The binder covers a helical face and a neighbouring strand edge on its target, the DUF4829 domain-containing protein of Paenibacillus aquistagni. All structures here are computed, and each effect comes from comparing predicted interfaces rather than from measurement.

Target: MKTVFAACSLALLLMTSCTPSQEEDEQSAAAVRSPYAQSSSGALDAIKQPIPHQEGIEERDWSYLREALNLSFKMFAAMNEKDGAYIQAISSSNVEVNTSKHTISFPYGDRTVETPFLQNVSLQTLEFRALTYADDHAVELAFANRQDETMVEIHAQFIREFGVWKLDGVITN

Starting minibinder: HRRIADLFDGMKFLLPLKKADGSTAVLRVTVTVIGENDLELVMRKPPEFREEAEKTLERFHEVLMDVRKEQQQ

Backbone model:
Amino acid sequence: MKTVFAACSLALLLMTSCTPSQEEDEQSAAAVRSPYAQSSSGALDAIKQPIPHQEGIEERDWSYLREALNLSFKMFAAMNEKDGAYIQAISSSNVEVNTSKHTISFPYGDRTVETPFLQNVSLQTLEFRALTYADDHAVELAFANRQDETMVEIHAQFIREFGVWKLDGVITN
Amino acid sequence: HRRIADLFDGMKFLLPLKKADGSTAVLRVTVTVIGENDLELVMRKPPEFREEAEKTLERFHEVLMDVRKEQQQ
């Protein structure tokens, strides 16, 4: 493995990308942005609580990341191919896929959200941002997908049903 | 092309890491596929918490390889 550690500090990138824009970034960002799902519904209620990013990644977090990444990329590929049957097959009992409209519907708070199949997710424009969980059966991954002058946040939600991880929702901002 | 052979190639990840002083750092990692069953993980600069960063990258590498393997099935 060729791991190249340049003289540049990782902390420099962190500080620049995370901190300096407090005052001006909120005007330019404009979007209703949340890196994490903050609202209530089944698995999403479990995800509302603070998640220990500050503690690093624990052993169980690696397992959650592995399972959720796997499902995320199965979902991205199936959405791009408009394969609603496959999306339904990897989804929880809370999810209804409309194969004719190419949409996924799921509970979110006191309403139902309907998300169109994502078509323009590219690995070169995609950045993994966060893993959020509240217990051992509900997980959310946050991604950012930057294209041209727009950035879309993608929040993919997963639950474990009878020992099997399933897609439980996807929200874009 | 296949969603397996190039999975993760060029993708960026932000990985949280807790430093010894209790603050959180984020490792900015870019993934490169360098062979049928191999990935290279690149960070811009080795931090002062190099040992934890390397341990984190080793675990992350395992995770990515496991996902690539599962996608082949």

At the outset, the binder's first strand pairs with target F128, its helix lies along target W62, R66 and N70, and its early loop meets target F73. Each candidate carries replacements in the template, the best binder so far.

## L41F and R59L

Binder L41, in the third strand, grazes target T3. R59, in the helix, forms a salt bridge with target E59 and rests on W62. With L41F and R59L, the modelled complex seems far more loosely bound. No reliable pose emerges. Leucine may suit this charged neighbourhood poorly, though L41F could also be responsible.

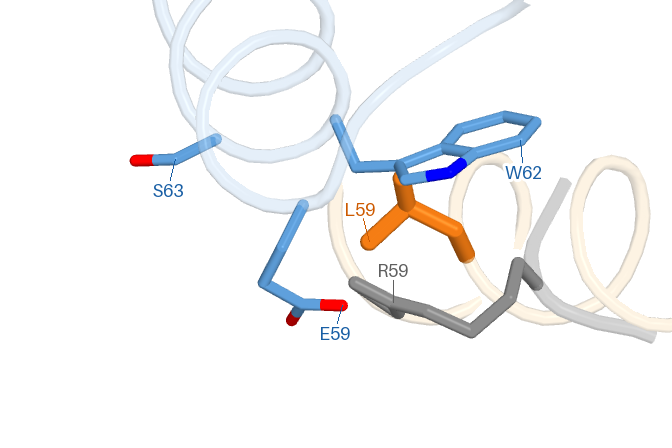
R59L overlaid on the earlier pose near target E59, W62 and S63, with the old side chain gray, the new one orange and target residues blue. Here and below, any dashes link polar atoms that lie close in one sampled model; some don't hold up in repeat predictions, and the text doesn't count them.

## M43Y and F60L

Binder M43, in the third strand, touches target F5, while helix residue F60 lies against target W62 and L65. Predicted binding for this candidate shows a gain over the template. The pose changes: Y43 has no stable target contact, and L60 keeps W62. The smaller leucine may let the helix settle differently, but neither replacement is tested alone. Both enter the template.

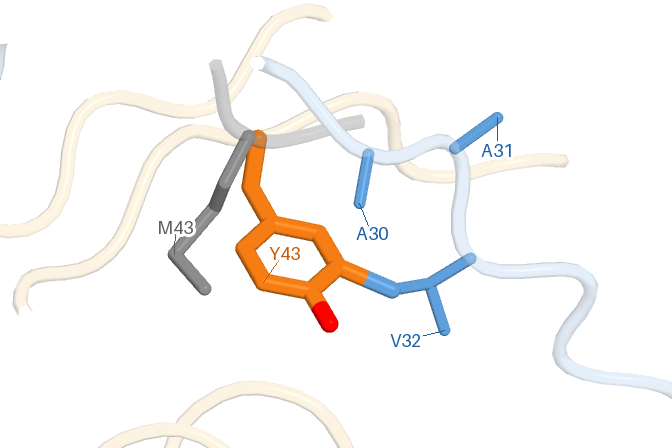
M43Y near target A30, A31 and V32, with the old binder overlaid on the new pose.

## L7I and Y43M

Binder loop residue L7 rests on target F73, and Y43 has no lasting contact. Predicted binding deteriorates after L7I and Y43M. I7 moves to target L123 and forms a backbone hydrogen bond with Q124, M43 stays free, and binder V67 picks up F73. These contacts do not explain the loss.

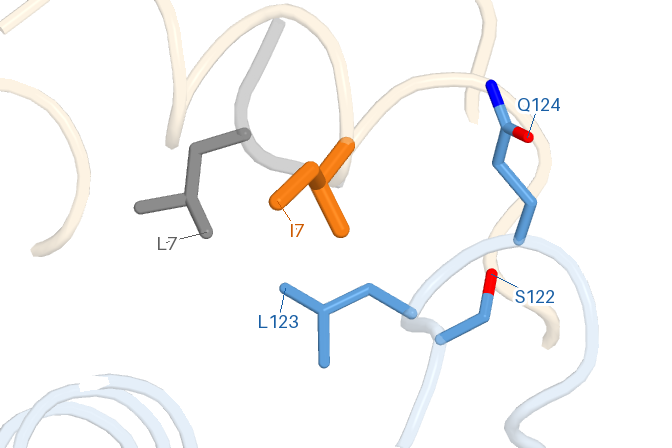
L7I beside target S122, L123 and Q124.

## L15V, L41V, E58L and M65Q

Binder L15, in the first strand, leans on target F128. L41 and helix residues E58 and M65 have no stable target partner. According to the prediction, this candidate binds far worse than the template. V15 loses F128, L58 only brushes target I47 and I51, and V41 and Q65 remain free. Binder I4 and V67 gain contacts in the shifted pose. Valine may be too short to reach F128, though the other replacements could contribute.

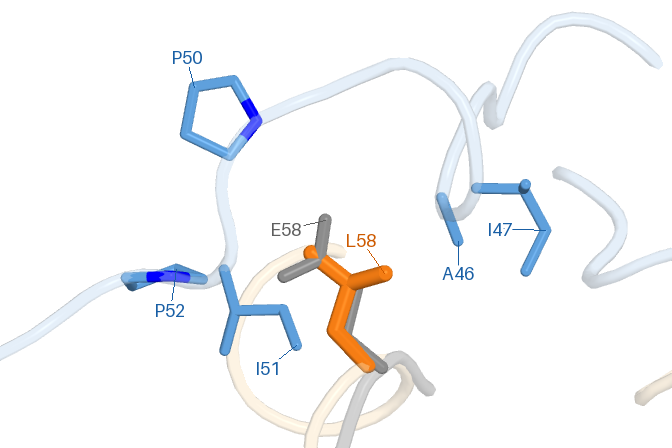
E58L near target I47, P50 and I51.

## M11I, Y43M, K45A and M65I

Binder M11, in the first strand, sits among target F73, L123, L126 and F143. Y43, loop residue K45 and M65 lack steady contacts. In a word, the predicted effect is neutral. In a different pose, I11 loses F143, keeps the other hydrophobic partners and adds a backbone hydrogen bond with L123. The remaining replacements stay free. This patch apparently accepts a branched hydrophobic side chain too.

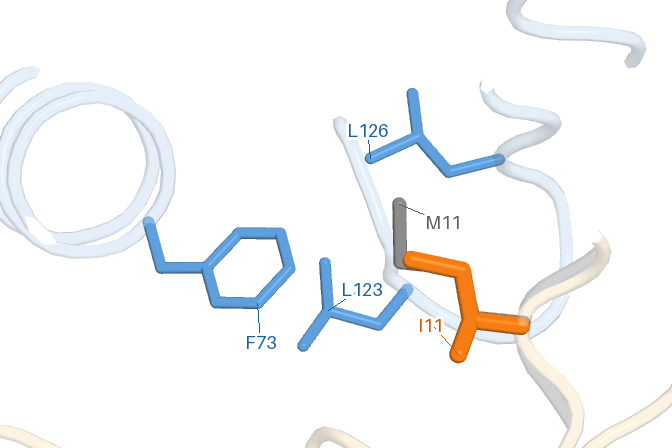
M11I among target F73, L123 and L126.

## P16F, V42L, Y43V and V67S

Binder helix residue V67 lies against target R66 and N70, while strand residues P16, V42 and Y43 have no settled partner. This candidate behaves in the model as a severely compromised binder. S67 hydrogen-bonds to N70 but gives up valine's packing, and binder E70 loses N70. The new strand residues gain nothing. Lost packing may matter, as may changes within the binder's sheet.

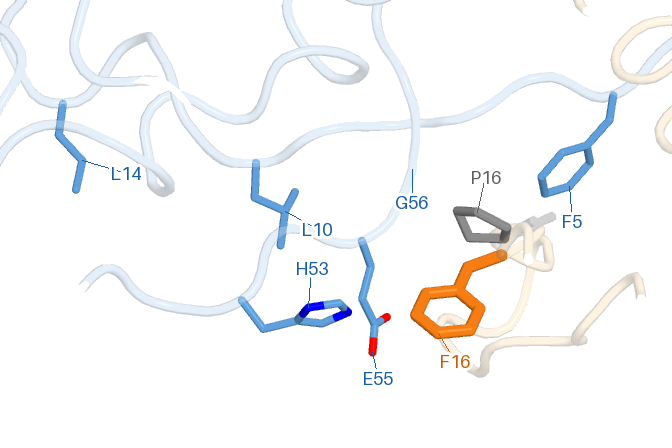
P16F near target H53, E55 and G56.

## P46E and Q71S

Binder Q71, at the helix end, hydrogen-bonds to the side chain and backbone of target N70 and touches K74. Loop residue P46 has no stable contact. With P46E and Q71S, the predicted complex seems more loosely bound. The pose changes, and neither new residue holds the target. Serine is probably too short for glutamine's bonds, though removing proline could also loosen the loop.

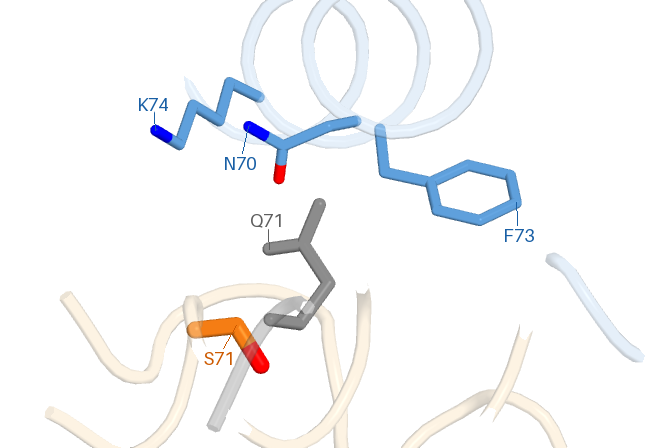
Q71S beside target N70, F73 and K74.

## R59F and E70H

Binder R59 pairs with target E59 and rests on W62, and E70, further along the helix, touches target N70. The computed result for binding is a large loss relative to the template. F59 keeps W62 without the salt bridge, H70 keeps N70 and adds a hydrogen bond to target K74, and binder L7 leaves F73. As with R59L, a hydrophobic residue may be unwelcome at 59, but neither change is isolated.

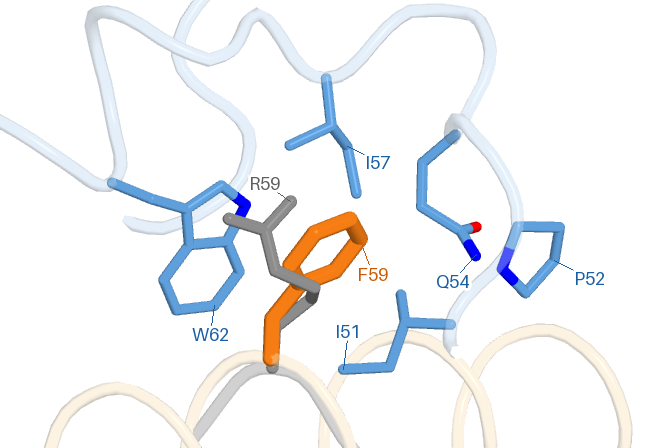
R59F near target Q54, I57 and W62.

## E58K and H61F

Neither of these binder helix positions holds the target steadily. Predicted binding remains comparable after E58K and H61F. Both stay uninvolved, which may explain the tolerance, although binder E70 slips off target N70.

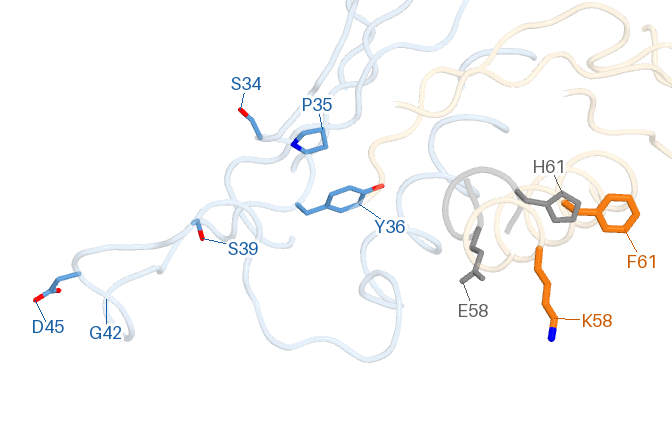
H61F and E58K near target Y36, S39 and D45.

## D6M, V26T, K45A and E58A

Binder loop residue D6 only skims target L123. V26, in the second strand, has no stable contact, nor do K45 and E58. According to the prediction, this candidate binds better than the template. In a new pose, M6 nestles against target F73, A77 and L123, A58 grazes target Y36 and I51, and T26 and A45 remain free. Trading a charge for a flexible hydrophobic chain at this nonpolar patch is the likeliest reason, though unproven. All four replacements join the template.

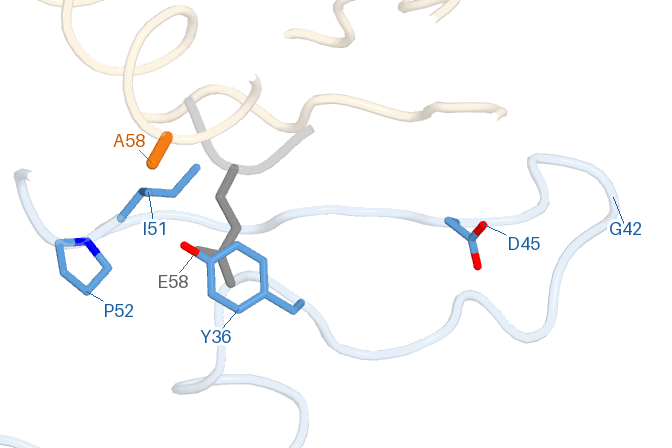
E58A near target Y36, D45 and I51.

## Y43R and E62Q

Binder Y43 and helix residue E62 have no lasting target partner. Summed up in a word, predicted binding is worse. The pose shifts and neither new residue gains a contact, so the cause is unclear.

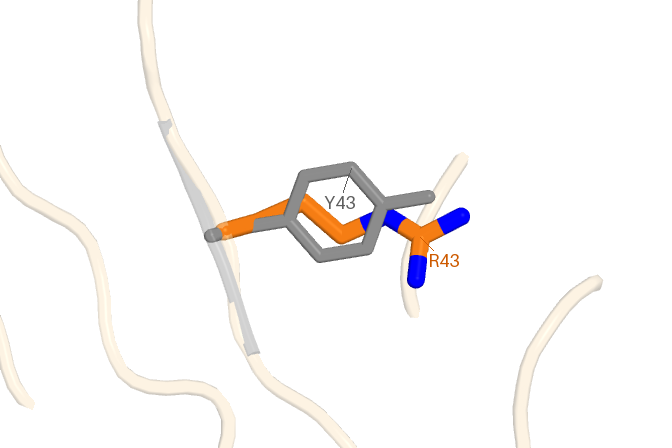
Y43R, with no target residue close enough to be drawn.

## G10D, R59K, V63A and E70V

Binder G10, in the first strand, brushes target L123 and Q124. On the helix, R59 meets target E59 and W62, V63 rests on W62 and R66, and E70 hydrogen-bonds to N70. This candidate behaves as a weaker binder in the model. D10 and K59 preserve the old contacts, but A63 and V70 hardly reach their partners. Binder Q71 loses its bonds to N70, and K12 its backbone bond to target L126. A looser grip by the helix plausibly contributes.

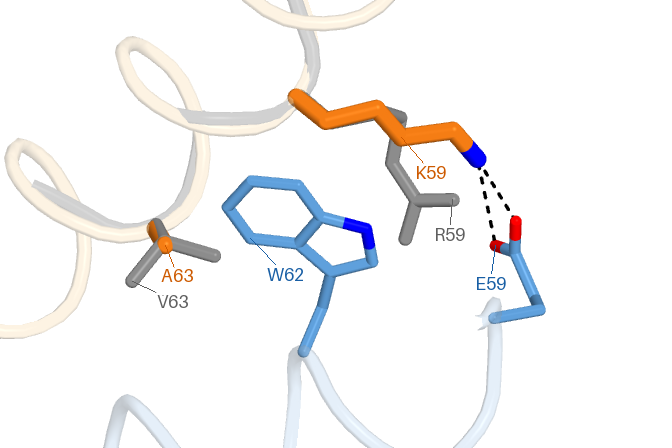
R59K and V63A beside target E59 and W62.

## R3M, K12I, L14Y and E54L

Binder K12 forms backbone hydrogen bonds with target L126 and F128 and touches E127. L14 also bonds to F128 and lies over E127 and R129. Loop residue R3 is free, and helix residue E54 skims target Y36. With these replacements, the modelled complex seems just as tightly bound. I12 and Y14 keep those contacts, Y14 adds target I51, and M3 and L54 gain nothing. Other contacts come and go as the pose shifts. Strand pairing relies on the backbone, which probably explains the tolerance.

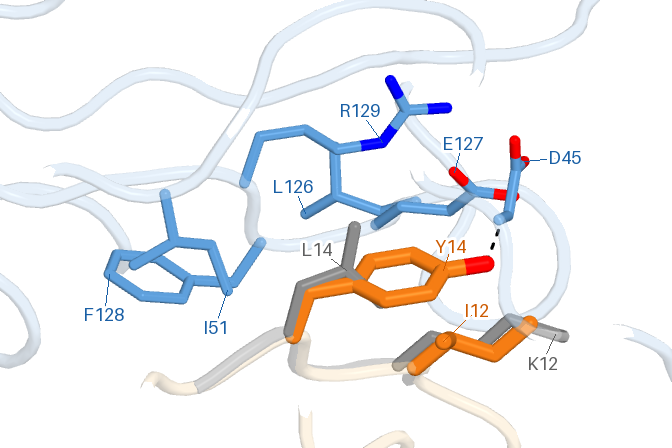
L14Y and K12I along target L126, E127, F128 and R129.

## L7N and R44V

Binder L7 now only grazes target L123, and R44, in the third strand, grazes target L44. Predicted binding comes out at parity with the template. N7 brushes target L123 and Q124, V44 brushes G42, and binder F8 loses F73. Both replaced positions appear peripheral in this template.

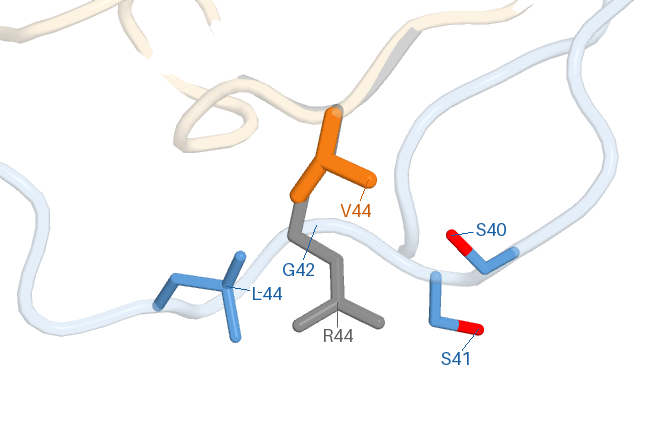
R44V near target S41, G42 and L44.

## D9S, D38E, R59E and E70D

Binder loop residue D9 skims target Q124, and D38, in the third strand, is free. R59 pairs with target E59 and touches W62, while E70 hydrogen-bonds to target N70. Predicted binding remains comparable after these replacements. In a different pose, S9 and E38 behave like their predecessors. Binder E59 and D70 still touch W62 and N70, but the salt bridge and hydrogen bond are gone. Neither bond therefore appears essential.

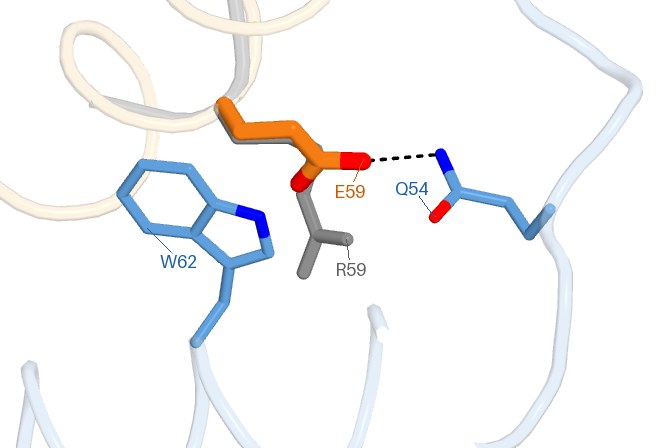
R59E near target Q54 and W62.

## The resulting design

The best design carries D6M, V26T, M43Y, K45A, E58A and F60L. It has a confidently modelled interface and is predicted to bind far better than the starting binder.

Final sequence: HRRIAMLFDGMKFLLPLKKADGSTATLRVTVTVIGENDLELVYRAPPEFREEAEKTLARLHEVLMDVRKEQQQ

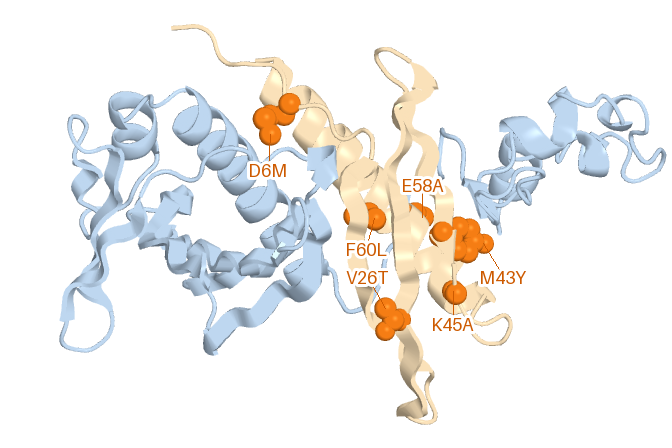
The whole final complex, with the target pale blue, the binder pale orange and side chains that differ from the start as orange spheres.

The predictions favor hydrophobic side chains over the target patch formed by F73, A77, L123, L126 and F143, supplied here by binder M6, F8 and M11. Isoleucine also appears acceptable at 11. Binder positions 12 and 14 pair with the target strand through their backbones and tolerate other side chains, while F13 and L15 cover target F128.

Along the helix, the predictions favor compact hydrophobic residues at binder 60, 63 and 67 against target W62, R66 and F73, with glutamine at 71 reaching target N70. Binder 59 seems to suit a long polar side chain of either charge. They argue against hydrophobic residues at 59 and against shortening L15, V63, V67 or Q71, although each warning rests on candidates with several replacements.